Student: The target is a phosphoesterase from Tumebacillus: MTSANLFANASSAPGESEQVAQGDRALRVLVISDTHGRTDRVQQVVRQVGRYDVMMHAGDHAGDVLDHYPRAVAVCGNCDDPASAATEQELDLLGLKALLVHGHTLNVKTTALPLYYRAAERNAQLVVFGHTHTPTLSVEDDRVLLNPGSLSYPRGYTVCTYCVLDLTRTAEGRVEAEFVYYTLDGDRIPAFDLKKTWDLS

The starting minibinder is: SRLRREIAEINARAARGEPIDQPALSRYTVERIDVVPAPDGSEHFVVVLSAGERRLNFLVSEDELEAFLEHRNIEPFEPLLARR

Predicted structure:
Amino acid sequence: MTSANLFANASSAPGESEQVAQGDRALRVLVISDTHGRTDRVQQVVRQVGRYDVMMHAGDHAGDVLDHYPRAVAVCGNCDDPASAATEQELDLLGLKALLVHGHTLNVKTTALPLYYRAAERNAQLVVFGHTHTPTLSVEDDRVLLNPGSLSYPRGYTVCTYCVLDLTRTAEGRVEAEFVYYTLDGDRIPAFDLKKTWDLS
Amino acid sequence: SRLRREIAEINARAARGEPIDQPALSRYTVERIDVVPAPDGSEHFVVVLSAGERRLNFLVSEDELEAFLEHRNIEPFEPLLARR
Repeated sequence: MTSANLFANASSAPGESEQVAQGDRALRVLVISDTHGRTDRVQQVVRQVGRYDVMMHAGDHAGDVLDHYPRAVAVCGNCDDPASAATEQELDLLGLKALLVHGHTLNVKTTALPLYYRAAERNAQLVVFGHTHTPTLSVEDDRVLLNPGSLSYPRGYTVCTYCVLDLTRTAEGRVEAEFVYYTLDGDRIPAFDLKKTWDLS
Repeated sequence: SRLRREIAEINARAARGEPIDQPALSRYTVERIDVVPAPDGSEHFVVVLSAGERRLNFLVSEDELEAFLEHRNIEPFEPLLARR
């Protein structure tokens, strides 16, 4: 299973759809990775975020979410049973093409070039990856590479983190994305704040 | 502290638009370095490397930041740096 269509109806929740500008769509994506059995921390993060439309999990372990959260999309990492999930997922986020991978087969600890080339092959404008246990947000040209960090073992003994991605698509086909990173304790990390717009018309 | 003074100088150079003084980055397309403490205290930092519209953000430990500032190790950052 190499792609999923997650565009369905999350923005049509009562009340909220009436507050969205006519013709606009909104989607909230919770991005986590490298949970390594800490389902308690996934639960903590879900409580802190409250409402989301899609959960993206970049692997290690995909099973920490797939059996518990029906709106989760996950990939296998290097510590996963290879039968538990696909190695890649492609998502359509209000028309924005996203690629979800763990990154262990793309050498992301050494260089992002294979990841960058893979994203170009798939025409992906957003790439979500894990494996390094390091929150990273990279913008280059018309592409964003997003690593939410780890909810289990942060690299360098820093902090566990996750990312919330809020997307809005206008009737004219413009997609605006707002990226916000949080620590496991729910504290925002303002230096990671990013707002990016794509014209998909 | 010494680290805080170094961070303040890096950020002041960025605010003045001065060229970066980081030889290990000379072969990459980085024009600006900003360093910001993480919100849970000064033990963790975000390093922001940018050039025009390109931006790369890393969360690093104090030890990693010190190594970066002393030009000893850019491996945490290097995989995602844009090359010339």

All structures and binding effects here are computed estimates, untested by experiment.

How does binding shift, if at all, with the binder edits Phe58Tyr and Leu59Glu?

Tutor: It is predicted to shift sharply downward. In the binder's third strand, Phe58 rests on target Thr136, and Leu59 on target Pro135 and Phe192. The candidate has no reliable pose. Burying a charge against those nonpolar rings could be costly, though the added tyrosine hydroxyl may also matter.

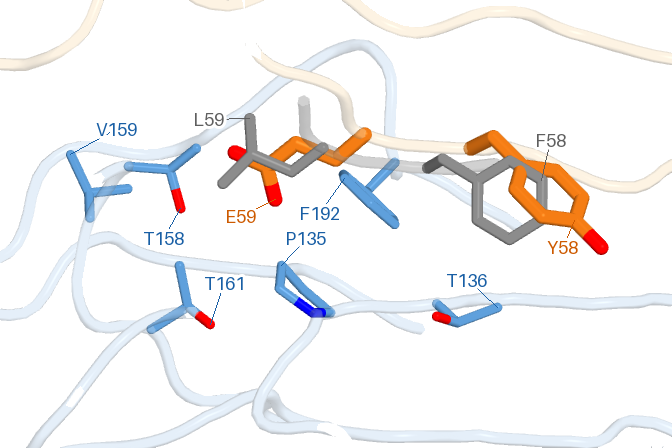
Phe58Tyr and Leu59Glu overlaid on the earlier pose near target Pro135, Thr136 and Phe192, with old side chains gray, new ones orange and target residues blue. Dashes in these pictures mark polar contacts in a single prediction; some don't hold up in repeat predictions, and the text doesn't count them.

Student: Evaluate Glu53Asp with Glu64Asp: better binder, worse, or equivalent?

Tutor: Far worse, by prediction. Binder Glu53 only grazes target Val139, while Glu64, in the second helix, forms a salt bridge with target Arg155. Both edits keep the charge but shorten its reach. With no dependable pose, the size of the drop goes unexplained.

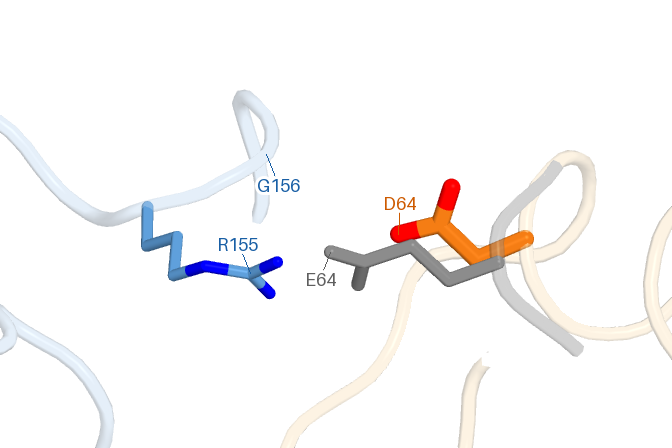
Glu64Asp overlaid on the earlier pose near target Arg155 and Gly156.

Student: Rate Arg55Glu with Ala82Tyr as positive, negative, or null for affinity.

Tutor: Strongly negative, the prediction says. Arg55, in the binder's third strand, pairs backbones with target Val139 and hydrogen-bonds to the backbone of target Asp193. Binder loop residue Ala82 brushes target Glu140. Charge reversal or added bulk could be responsible, but the candidate's placement is uncertain.

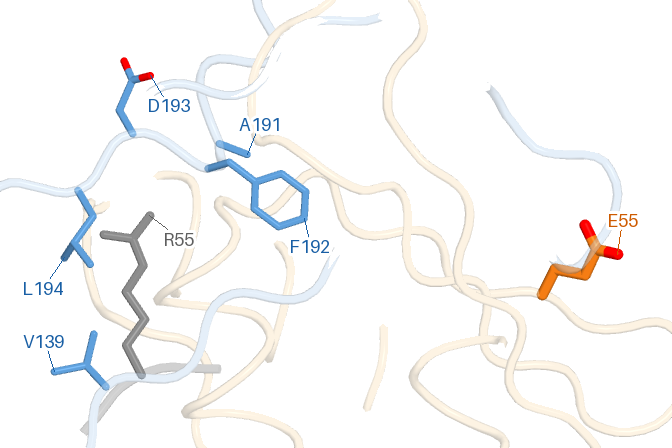
Arg55Glu overlaid on the earlier pose near target Val139 and Asp193.

Student: Are Pro79Val and Leu80Gly tolerated without loss of affinity?

Tutor: No, predicted affinity falls. In the binder's third helix, Pro79 meets target Thr110 and Thr111 and makes a backbone hydrogen bond with Ala112. Binder Leu80 lies against target Ala112 and Thr136. No trustworthy pose emerges, but glycine may sacrifice that packing and loosen the helix.

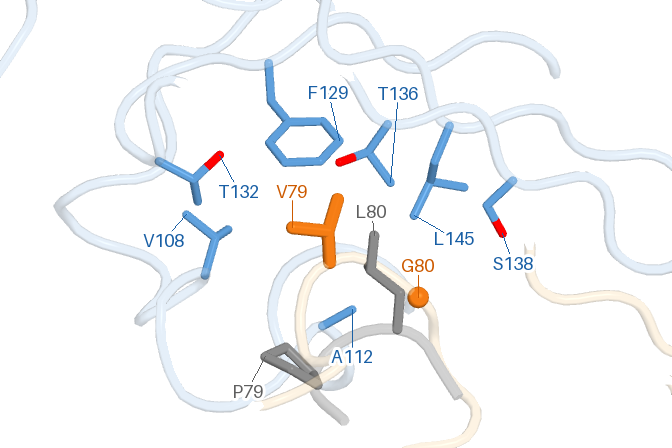
Pro79Val and Leu80Gly overlaid on the earlier pose near target Ala112 and Thr136.

Student: Which way does binding move with Arg55Val and Asn57Phe?

Tutor: Steeply downward in the model, so the starting design remains the incumbent. Binder Asn57 pairs backbones with target Leu137, hydrogen-bonds to Ala191's backbone and touches Phe192. Phenylalanine might crowd that spot, or losing Arg55 might hurt. There is no convincing pose to settle it.

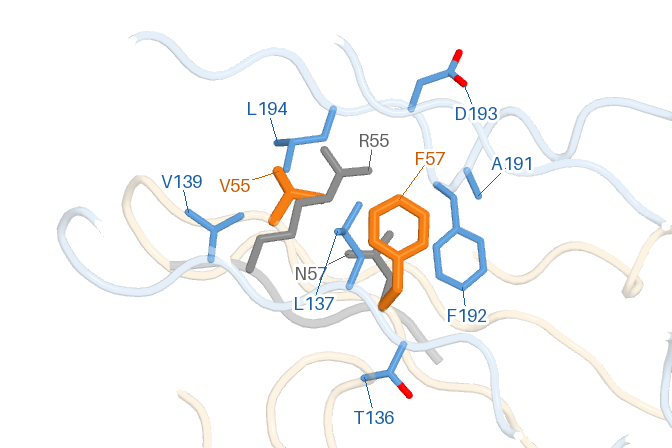
Arg55Val and Asn57Phe overlaid on the earlier pose near target Leu137, Val139 and Phe192.

Student: Is a candidate with Arg54Ala and Glu64Gln better, worse, or equivalent?

Tutor: Much worse, as computed. The edits remove the charges behind the salt bridges from binder Arg54 to target Glu140 and from binder Glu64 to target Arg155. That plausibly weakens attraction, although the new contacts cannot be assigned.

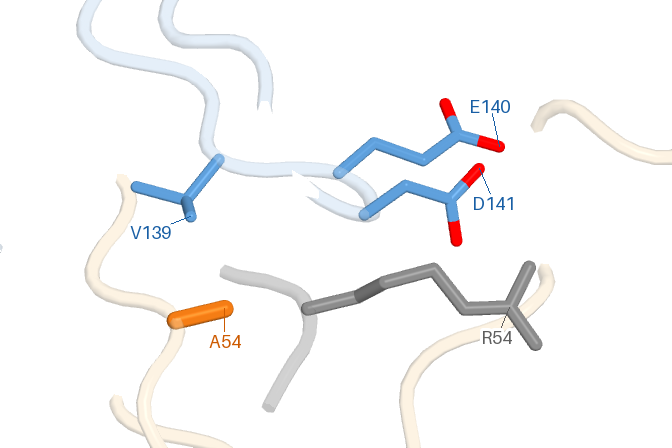
Arg54Ala overlaid on the earlier pose near target Glu140.

Student: How do Gln22Asn and Asn57Ala rate for affinity?

Tutor: Positive, by prediction, and this becomes the incumbent. Binder loop position 22 has no lasting target contact either way. Ala57 gives up the bond to target Ala191 but keeps the Leu137 pairing and Phe192 packing, suggesting that a small side chain suffices. The pose shifts: binder His44 reaches target Tyr157, while Glu64 loses its salt bridge and Pro79 its backbone bond. Neither edit can be credited alone.

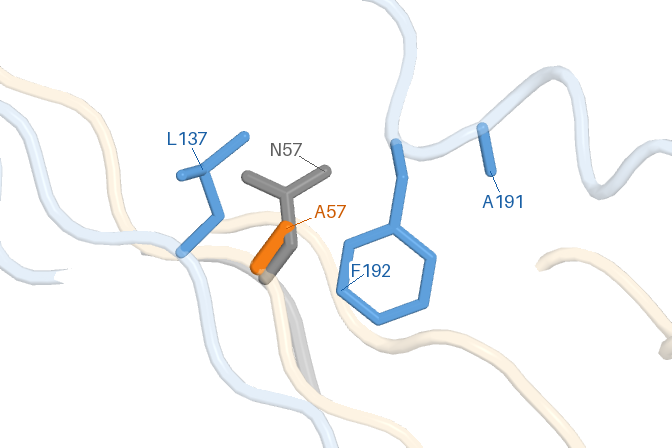
Asn57Ala beside target Leu137, Ala191 and Phe192.

Student: Does affinity survive Val46Met with Leu81Tyr?

Tutor: No, a large loss is expected. Val46, in the binder's second strand, nestles against target Ala191 and Phe192, while Leu81, in its third helix, skims target Glu140. The larger replacements may not fit, though the candidate cannot be placed with confidence.

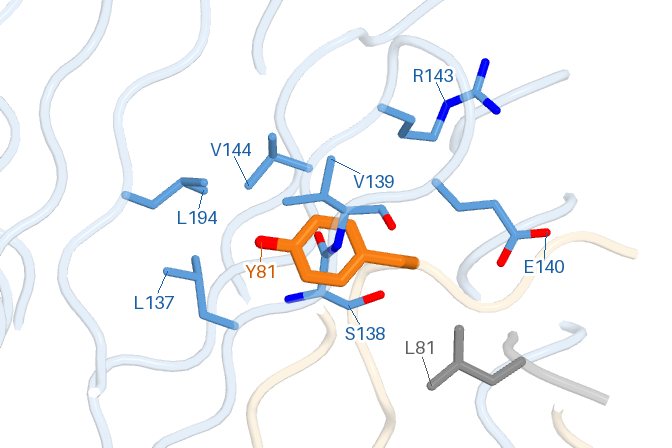
Leu81Tyr overlaid on the earlier pose near target Ser138 and Glu140.

Student: Does binding shift with Arg5Glu and Pro79His?

Tutor: Hardly at all in the model, so the incumbent stays. Position 5, in the binder's first helix, makes no stable target contact. The pose moves, and His79 trades proline's contact with target Leu113 for Lys109, Thr110 and a backbone bond to Ala112. Binder Arg55 stops packing against target Val139, so gains and losses may cancel.

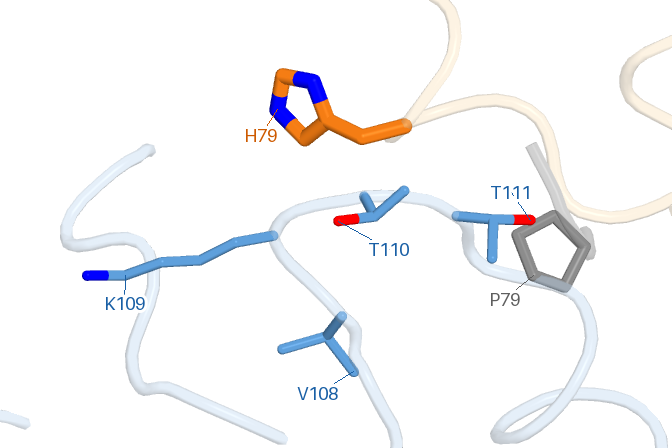
Pro79His near target Lys109 and Thr110, with the old binder overlaid on the new pose.

Student: Evaluate Phe58Gln with Arg72Gly: better, worse, or equivalent?

Tutor: A far better predicted binder, and the new incumbent. Gln58 keeps the contact with target Thr136, adds a hydrogen bond to it and reaches Thr134. An amide plausibly suits these hydroxyl-bearing residues better than an aromatic ring does. The pose also shifts, bringing binder Asp34 to target Ala191, and binder Ala38 and Asp40 to target Thr158. Binder loop position 72 has no regular target contact before or after, but could contribute indirectly.

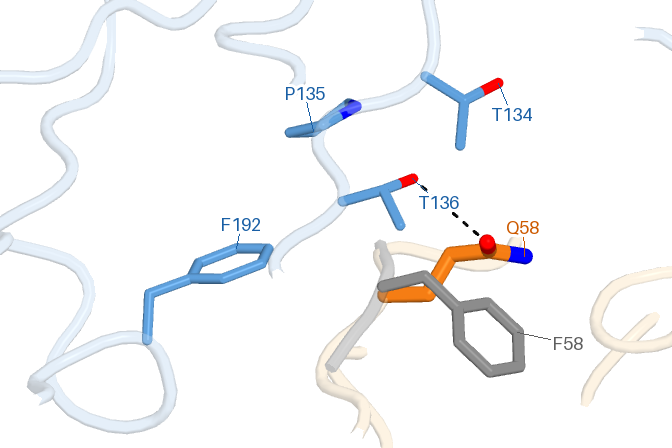
Phe58Gln beside target Thr134 and Thr136.

Student: Are Ala57Met and Glu64Tyr positive, negative, or null?

Tutor: About null for predicted affinity, so neither is kept. Met57 retains the backbone pairing and Phe192 contact, and adds packing against target Leu137. Tyr64 loses the hydrogen bond that Glu64 now makes to target Tyr157. Position 57 apparently has room for a flexible chain, though opposing effects could be hidden.

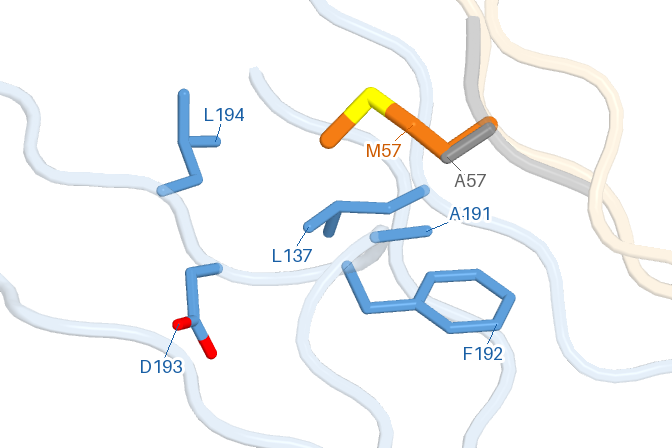
Ala57Met beside target Leu137 and Phe192.

Student: Can the binder take Pro39Glu and Val46Trp without losing affinity?

Tutor: No, computed affinity drops heavily. Trp46 sits against target Pro135, Val159 and Thr161, abandoning valine's partners Ala191 and Phe192. Loop residue Glu39 loses proline's faint touch on target Thr158, which binder Ala38 and Asp40 also release. As with methionine, position 46 may be overfilled, though neither substitution is seen alone.

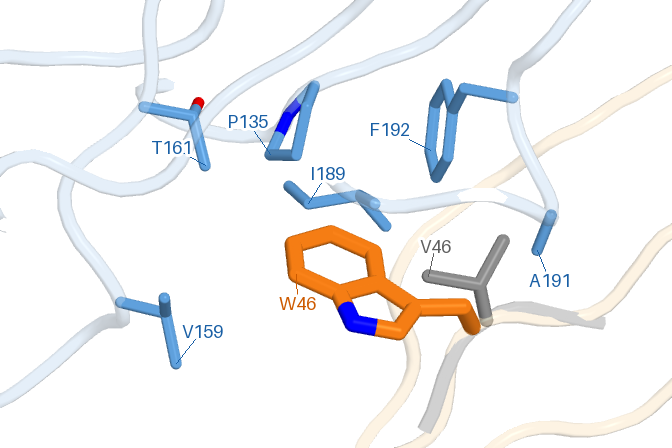
Val46Trp among target Pro135, Val159, Thr161 and Phe192.

Student: What happens to binding with Ala51Gly and Glu53Asp?

Tutor: It shifts upward in the prediction, making this the incumbent. Local contacts don't explain why: binder position 51, in the second strand, still has no steady partner, and 53 still just brushes target Val139. Elsewhere, salt bridges form from binder Arg27 to target Glu140 and from binder Arg84 to target Asp141, perhaps because the turn settles differently.

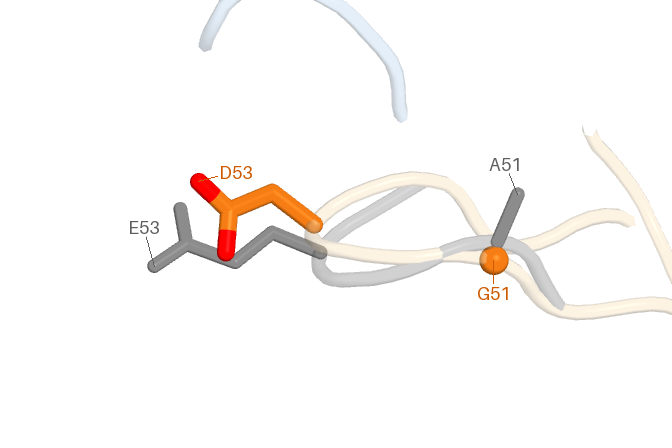
Ala51Gly and Glu53Asp, with no target residue near enough to draw.

Student: Do Arg32Glu and Leu80Arg make a better, worse, or equivalent binder?

Tutor: Worse, as modelled. Glu32, in the first strand, gains packing against target Ala191, but Arg80 loses leucine's hold on target Thr136. The binder's Arg27 salt bridge disappears, and its Asp53 approaches the like-charged target Asp141. Lost packing and repulsion may both contribute.

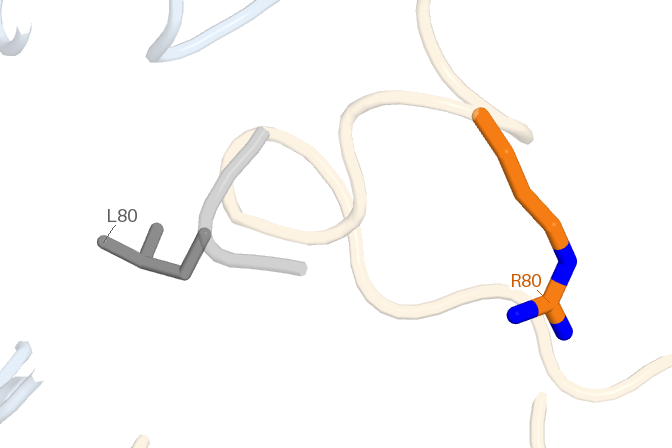
Leu80Arg, with the old binder overlaid on the new pose and no target residue near enough to draw.

Student: Rate Arg83Val with Arg84Ala for affinity.

Tutor: Negative, by prediction. In the binder's tail, Arg83 scarcely meets target Leu113, but Arg84 lies against Leu113 and Tyr116 and forms salt bridges with Glu140 and Asp141. Neither replacement holds on to the target, so losing Arg84 seems the likelier cause.

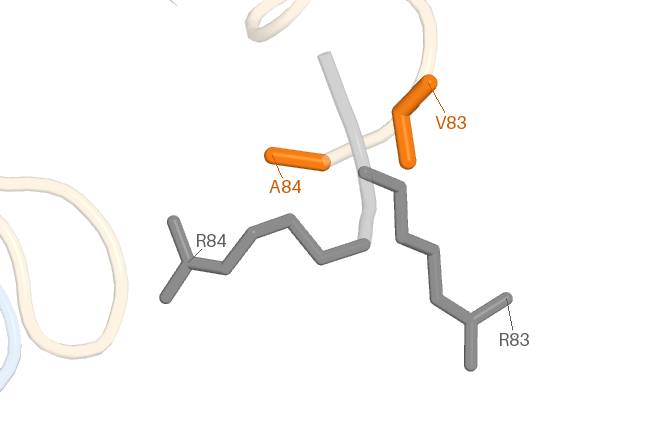
Arg83Val and Arg84Ala, with the old binder overlaid on the new pose and no target residue within drawing range.

Student: Which design is best overall?

Tutor: The incumbent, carrying Gln22Asn, Ala51Gly, Glu53Asp, Asn57Ala, Phe58Gln and Arg72Gly. It has a confidently modelled interface and is predicted to bind far better than the start: SRLRREIAEINARAARGEPIDNPALSRYTVERIDVVPAPDGSEHFVVVLSGGDRRLAQLVSEDELEAFLEHGNIEPFEPLLARR

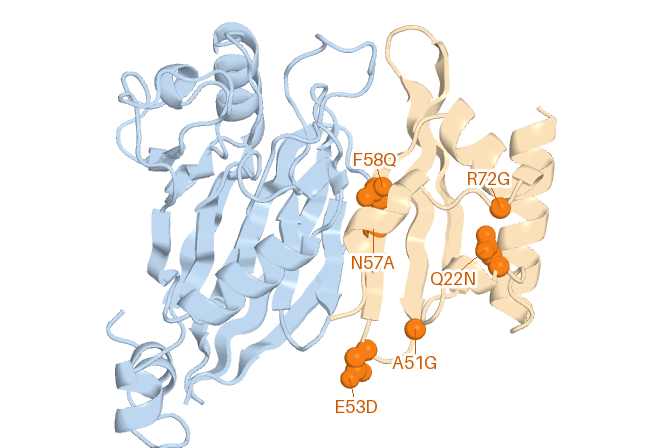
The final complex, target pale blue and binder pale orange, with side chains that differ from the start as orange spheres.

Student: What does this target want from a binder?

Tutor: The predictions favor a strand whose positions 55, 57 and 59 pair backbones with target Val139, Leu137 and Pro135. They favor alanine or flexible methionine at 57, glutamine at 58 facing the target's threonines, and nonpolar Val46, Leu59 and Leu80 for packing. Binder arginines at 27, 54 and 84 complement the target's acidic Glu140 and Asp141 patch.

They disfavor bulk at 46, aromatics at 57, charge at 59, glycine or arginine at 80, and removing Arg54, Arg55 or Arg84. Because the edits come in pairs, each preference remains an inference.